User: The target is the archaeal 50S ribosomal protein L24. Where does this nanobody sit on it?

Target sequence: MRRRKDGRGLPISPPSSSEEGWILKFGSPLSEDLRAKFKRRSVRPTVGDSVRIVRGEFRNIEGKVTKVLPKKGKVNVEGVTREKIKGGTAPAPIDASKVVVTAFNLEDKLRKRKLEGQ

Starting nanobody: DVQLVESGGGLVQPGGSLRLSCAASGFTFSRYSMGWFRQAPGKEREFIGAINWDGGGTYYAISERGRFTISRDNSKNTLYLQMNSLRPEDTAVYYCAANSDPDGLSPFPHRYGYWGQGTLVTVSS

Folding the sequences together gives this model.
């Protein structure tokens, strides 16, 4: 006899949806050209995507994503850094929602197929 | 009709300074963001930095931060690159380029629709 605690529990309820927490943290809008071409409004950014920062102190800087920080909902963009107190520089992570993807890195064939709708 | 003409290149000793100019004509300079690039012999073209239409925003390649300063004078239709603490590795042909997005600060050459012919900078001991 099988325990059905999980198989039967239809979860609708409550809610404990952590939906708000992680859905809001990780996705970047697409440029107008990419939205028209790929029929999508947003994407999860990956290393090598070209992005433009549209809000904050780094607004209007364009660059490639060098690192993705999904748990924080942030990305590092090449050349986007802050100076340390002792000198040198450190990456300045940017909220994924504050960058617009302007070109995809399509080296990963699985991603390429998903974006092109195959 | 569109021209970007770099000048100010030449031979300089290591540790020296040089100021490059880029004179623009044939388009409305004050509606463009501008970039500086360079290309050493046998190497790919390398981004140096960019400046928006009014000079209020700049963006520099990390390797050049602190040594090079980009400025512009829209009343003279001229873009500038001040280069300090020059090294032999800075030897290259230097190009200015114009981007029709007045606010764009882009390292990507394909964003730039107009290019100068280049001016040679040689840093030699």
């Amino acid at each position: 006899m099988r325990r059905r605690k999980d198989g039967r529990g239809l979860p609708i309820s409550p809610p404990s949806s952590s939906e708000e927490g992680w859905i809001l943290k990780f996705g970047s809008p697409l440029s107008e050209d990419l939205r028209a071409k790929f029929k999508r409004r947003s994407v999860r950014p990956t290393v090598g995507d070209s992005v433009r920062i549209v809000r904050g102190e780094f607004r209007n800087i364009e660059g490639k994503v060098t690192k993705v920080l999904p748990k924080k909902g942030k990305v590092n963009v090449e050349g986007v850094t802050r100076e340390k107190i002792k000198g040198g520089t450190a990456p300045a992570p940017i909220d994924a929602s504050k960058v617009v993807v302007t070109a995809f890195n399509l080296e990963d064939k699985l991603r390429k197929r998903k974006l092109e709708g195959q | 009709d569109v021209q970007l003409v770099e000048s100010g290149g030449g031979l300089v000793q290591p540790g020296g300074s040089l100021r490059l100019s880029c004179a623009a004509s044939g388009f409305t300079f004050s509606r463009y963001s501008m970039g500086w690039f360079r290309q050493a012999p046998g190497k790919e073209r390398e981004f140096i930095g960019a400046i928006n239409w009014d000079g209020g925003g700049t963006y520099y390649a990390i390797s050049e931060r602190g040594r090079f300063t980009i400025s512009r004078d829209n009343s003279k239709n001229t873009l500038y690159l001040q280069m300090n603490s020059l090294r032999p590795e800075d030897t290259a042909v230097y190009y200015c380029a114009a981007n029709s997005d007045p606010d764009g600060l882009s390292p990507f050459p394909h964003r730039y629709g107009y290019w100068g012919q280049g001016t040679l900078v040689t840093v030699s001991s």

Expert: The site spans target strand residues S50, R52, N60 to K64 and T102, plus loop residues E57 to R59, E78 and G79. The nanobody meets it mainly through CDR3, with help from CDR2 and the framework. All structures and binding effects here are computed, not measured.

User: Binder D103, in CDR3, rests against target N60. If the D103->E mutant were built, would it beat the starting design?

Expert: Probably not; they are predicted to be about even. The longer glutamate only grazes target R52 and N60, apparently adding little. The starting design remains the baseline, meaning the best so far.

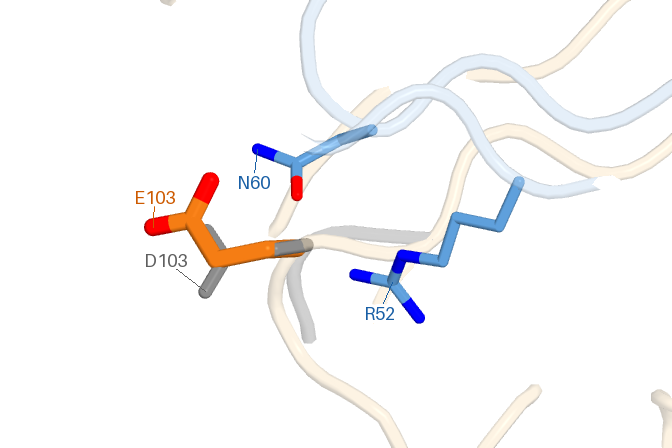
D103->E near target R52 and N60, with the old side chain gray, the new one orange and target residues blue. Dashes in these pictures mark polar contacts in a single prediction; the text follows the consensus of the predictions, so the two can differ.

User: Binder R111, in CDR3, forms a salt bridge with target E62. Does R111->K diminish binding?

Expert: No, predicted binding holds, and the baseline stays. Lysine keeps the bridge, which may suffice, although binder D101 now lies near the like charge of target E62.

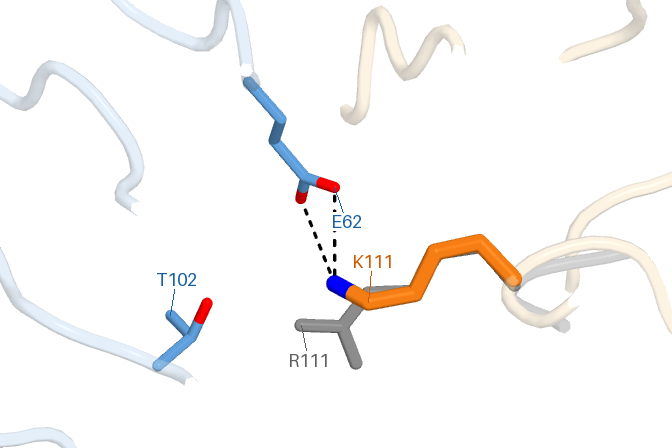
R111->K with target E62 and T102.

User: Binder G57, in CDR2, has no lasting target contact. Would G57->Q be an upgrade?

Expert: Yes, a predicted upgrade, and it becomes the baseline. Glutamine hydrogen-bonds to the backbone of target R59, probably spanning a gap that glycine cannot.

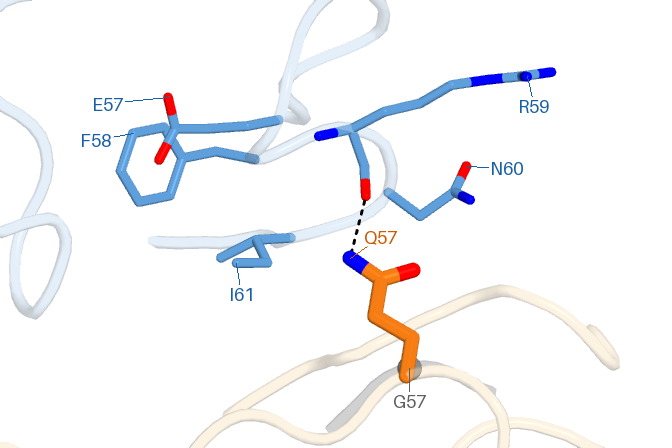
G57->Q with target E57 through I61.

User: Binder L105, in CDR3, lies against target I61 and pairs its backbone with those of target N60 and E62. What is your verdict on L105->W?

Expert: Very unfavourable; predicted binding falls steeply. No reliable bound arrangement emerges. The bulky indole may disrupt the backbone pairing.

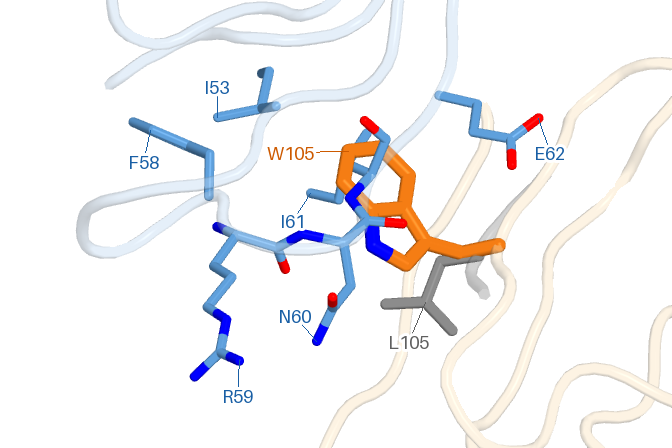
L105->W overlaid on the baseline pose, with target N60, I61 and E62.

User: Would L105->Y, replacing that same leucine against target I61, beat the baseline?

Expert: Probably not; it is predicted to fall far short. Its placement is also uncertain, suggesting that aromatic rings fit this spot poorly.

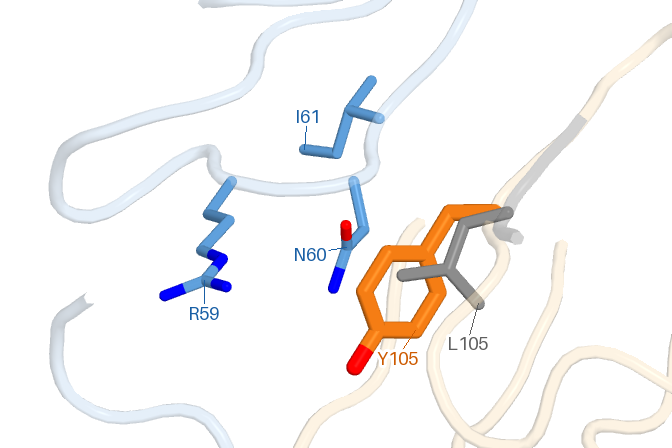
L105->Y with target R59, N60 and I61.

User: Binder F108, in CDR3, covers target S50, E62, G63 and K64. Is binding diminished in the F108->T mutant?

Expert: Yes, greatly, in the prediction, and no trustworthy pose remains. Target G63 has no side chain, so it likely offers a flat patch that a ring covers and threonine cannot.

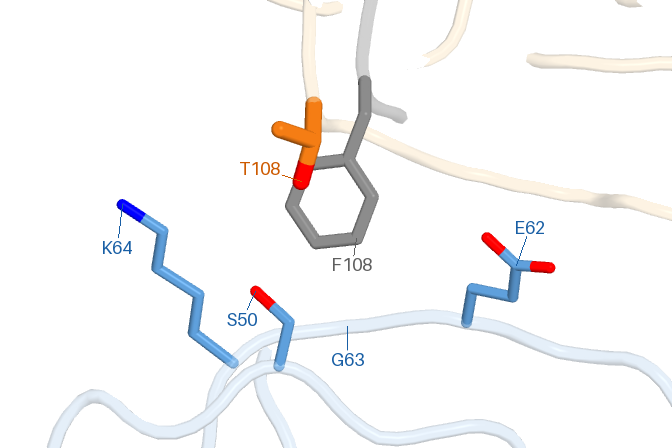
F108->T with target S50, E62, G63 and K64.

User: Binder P107, in CDR3, touches target E62 and G63. Suppose someone swaps in P107->K. Is that an upgrade?

Expert: Yes, a computed upgrade, so it joins G57->Q in the baseline. Lysine contacts target G63, forms a salt bridge with target E78 and makes a backbone hydrogen bond with target E62. Proline lacks a backbone NH, so supplying one plausibly extends the pairing along the strand.

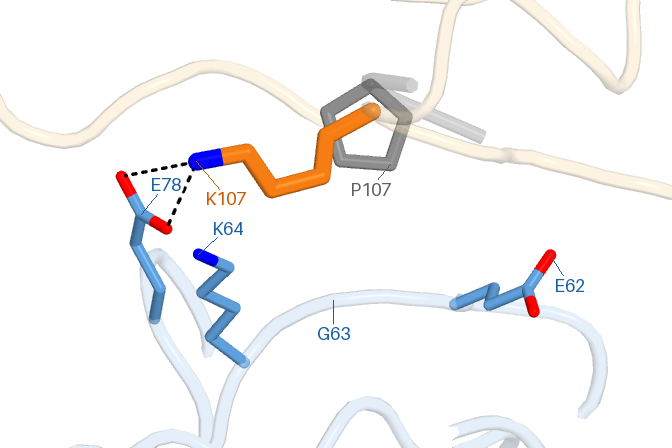
P107->K with target E62, G63, K64 and E78.

User: Binder S106, in CDR3, sits against target E62 and hydrogen-bonds to it. How would you judge S106->H?

Expert: Unfavourable; expected binding drops sharply. The nanobody cannot be placed with confidence, perhaps because the ring crowds a space suited to a small hydroxyl.

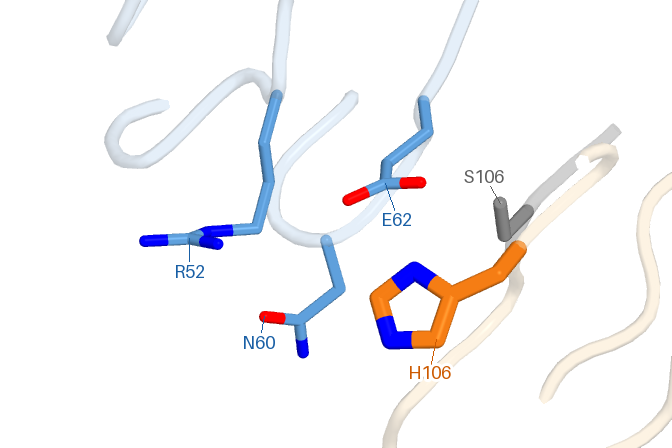
S106->H with target R52, N60 and E62.

User: Binder K107 now contacts target E62, G63 and E78. Would a K107->Q mutant outdo the baseline?

Expert: Most likely, yes; it is predicted to bind better and becomes the baseline. Glutamine keeps the backbone bond to target E62 and the contact with G63, while a hydrogen bond replaces the salt bridge to E78. Positive charge thus seems unnecessary, though the contacts don't explain glutamine's advantage.

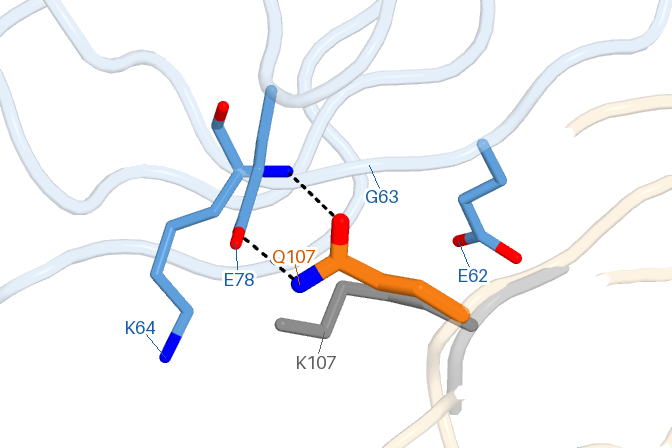
K107->Q with target E62, G63, K64 and E78.

User: Does S106->T, at the binder serine bonded to target E62, weaken binding?

Expert: No, modelled binding is about the same, and serine stays. Threonine preserves both the hydrogen bond and the packing, presumably because it too offers a compact hydroxyl.

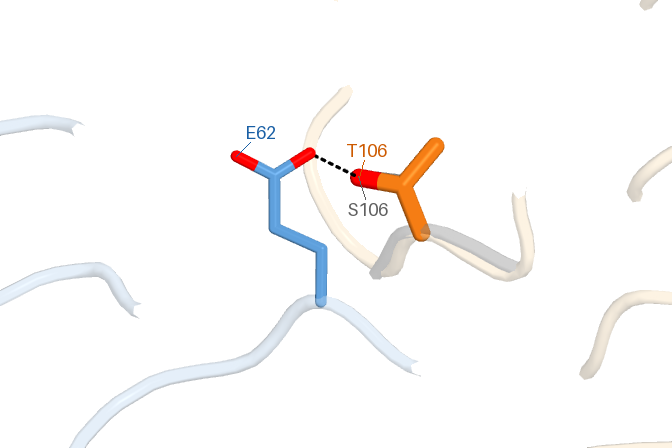
S106->T with target E62.

User: Suppose L105->K replaces the binder leucine resting on target I61. Is that an upgrade?

Expert: No, a predicted downgrade. Lysine retains leucine's contacts and adds a hydrogen bond to the backbone of target R59, but binder Q57 loses its own bond there. The two side chains may compete.

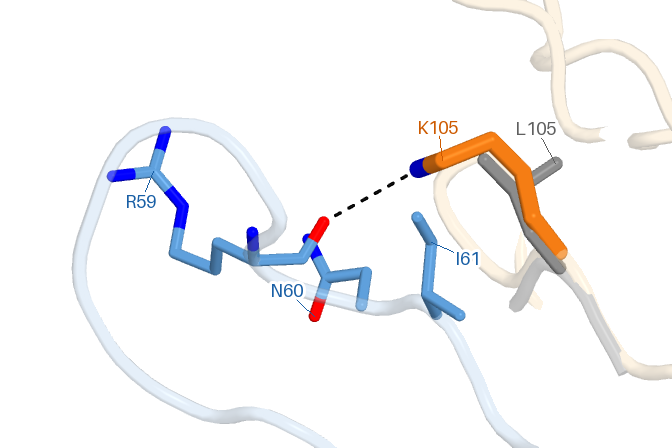
L105->K with target R59, N60 and I61.

User: What verdict would you give D103->Q, where the binder's aspartate leans on target N60?

Expert: Neutral; predicted binding is flat, and aspartate stays. Glutamine makes the same contact, so the negative charge appears dispensable.

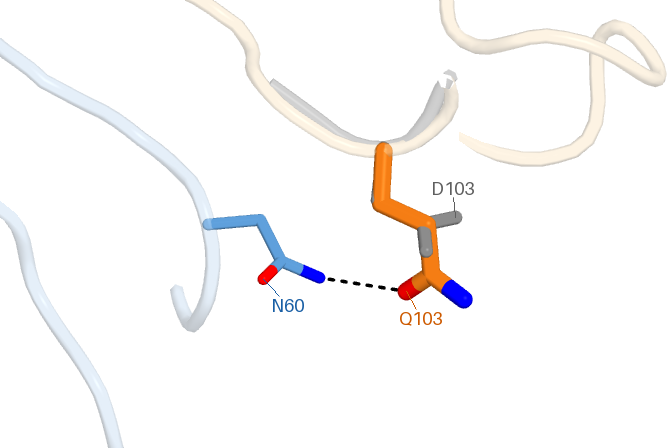
D103->Q with target N60.

User: Would F108->Q, replacing the binder ring over target S50 and E62 to K64, beat the baseline?

Expert: Probably not; it is expected to trail by a wide margin. Glutamine hydrogen-bonds to target S50 and touches G63, but leaves E62 and K64. Elsewhere, binder Q107 loses target G63 and E78, and binder D103 loses target N60. New contacts, from binder Q57 to target N60 and from binder Y59 and I62 to target G79, apparently cannot compensate. The ring may help seat the whole loop.

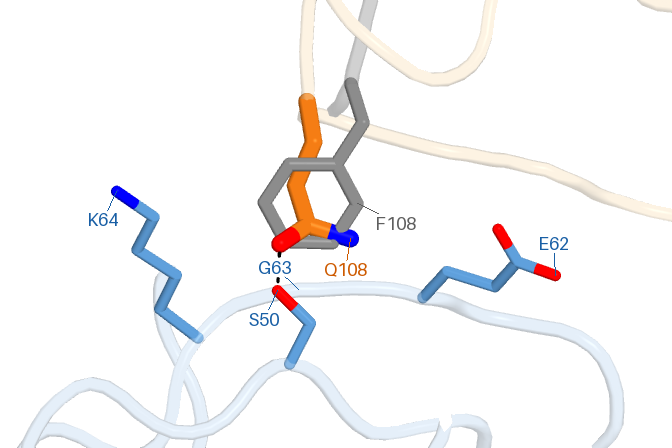
F108->Q with target S50, E62, G63 and K64.

User: Binder G104, in CDR3, only brushes target R52 and N60. Is binding diminished by G104->D?

Expert: Yes, the predicted loss is large, with no dependable pose. The added acid might be repelled by nearby target E62.

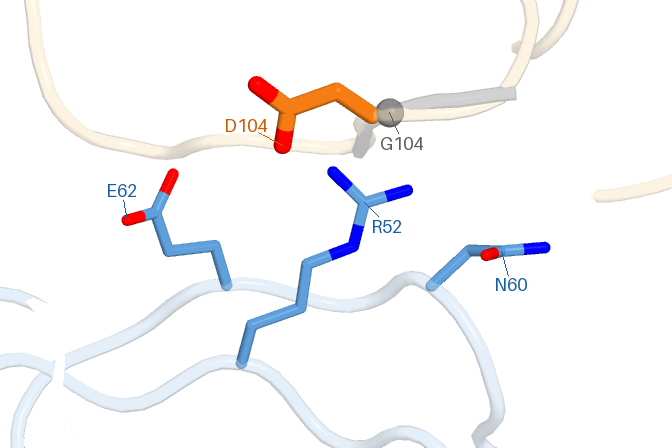
G104->D overlaid on the baseline pose, with target R52, N60 and E62.

User: Binder Y59, in CDR2, lies against target I61 and G79 and hydrogen-bonds to the backbone of target E78. Would Y59->D be an upgrade?

Expert: No, a severe downgrade in the prediction. No convincing complex forms, probably because aspartate has neither the ring's packing surface nor the reach for that bond.

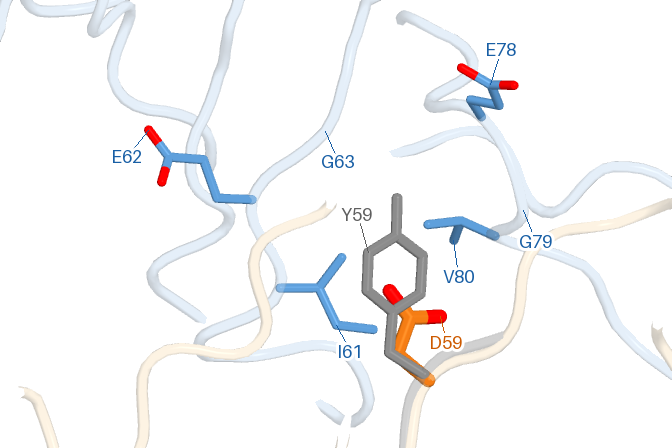
Y59->D overlaid on the baseline pose, with target I61, E78 and G79.

User: What is the verdict on G104->H, at the binder glycine that skims target R52 and N60?

Expert: Neutral; computed binding is level, so glycine stays. Histidine presses against target R52 and E62 and hydrogen-bonds to the latter, without evident net benefit. Since a larger residue fits, aspartate's problem is more likely charge than size.

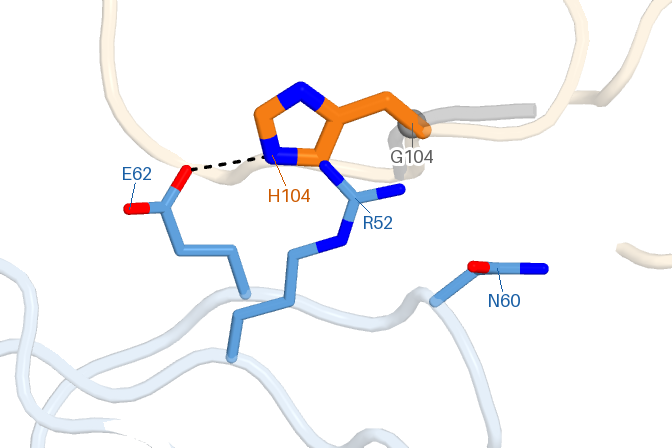
G104->H with target R52, N60 and E62.

User: If S106->E replaced the binder hydroxyl that bonds to target E62, would the mutant beat the baseline?

Expert: Probably not; predicted binding is far weaker, and the pose is unresolved. Glutamate likely puts extra length and a repelling charge where target E62 had a hydrogen-bond donor.

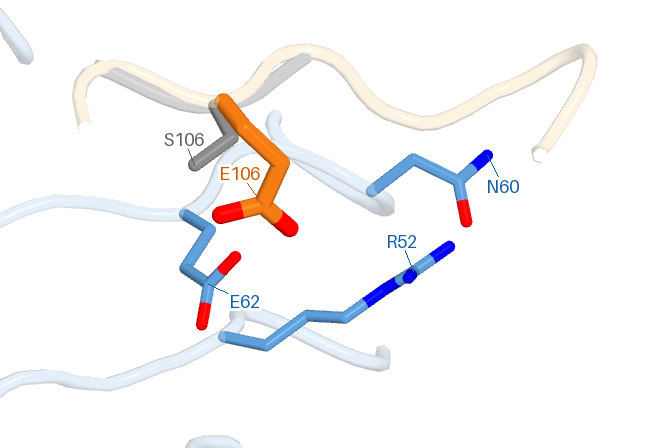
S106->E overlaid on the baseline pose, with target R52, N60 and E62.

User: Binder L105 touches target I61 between its backbone bonds to N60 and E62. Does L105->I diminish binding?

Expert: Yes, by a large predicted margin. Isoleucine keeps all those contacts, so they don't explain the loss. Branching closer to the backbone may strain the fit, but that is conjecture.

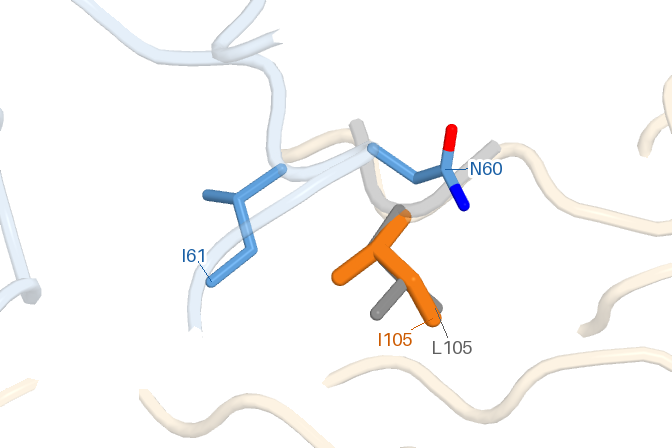
L105->I with target N60 and I61.

User: Which design comes out best overall?

Expert: The one carrying the changes G57->Q and P107->Q, the latter reached through lysine. It is predicted to bind far better than the start, with a confidently modelled interface.

Final nanobody: DVQLVESGGGLVQPGGSLRLSCAASGFTFSRYSMGWFRQAPGKEREFIGAINWDGGQTYYAISERGRFTISRDNSKNTLYLQMNSLRPEDTAVYYCAANSDPDGLSQFPHRYGYWGQGTLVTVSS

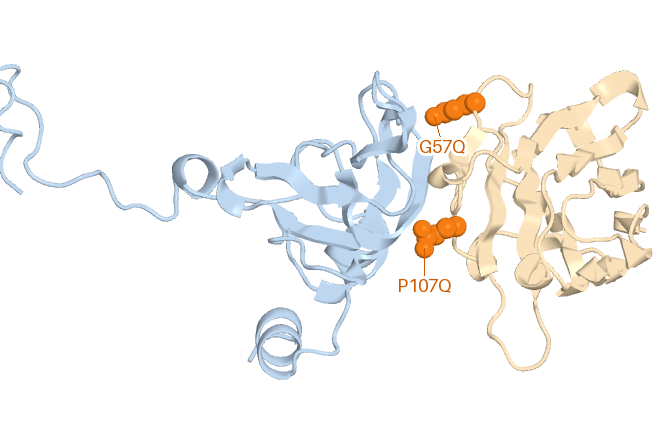
The whole final complex, with the target pale blue, the binder pale orange and the changed binder side chains Q57 and Q107 as orange spheres.

User: What does this target want from a binder?

Expert: The predictions favour a CDR3 that pairs its backbone with the target strand at N60 and E62, through binder positions 105 and 107. Along that loop they prefer leucine at 105 against target I61, a small hydroxyl at 106 for target E62, glutamine at 107 reaching target E78, and phenylalanine at 108 over target G63.

Around this core, they favour binder Y59 against target I61 and G79, and binder Q57 reaching the backbone of target R59. Either arginine or lysine at binder 111 bridges to target E62, while binder D101 pairs with target R52, a contact no mutant tests. Binder 103 tolerates glutamate or glutamine, and 104 tolerates histidine.

On the binder, the predictions argue against acids at 59, 104 or 106, histidine at 106, and trading the ring at 108 for threonine or glutamine. At 105 they disfavour large aromatics, lysine and even leucine's isomer, isoleucine.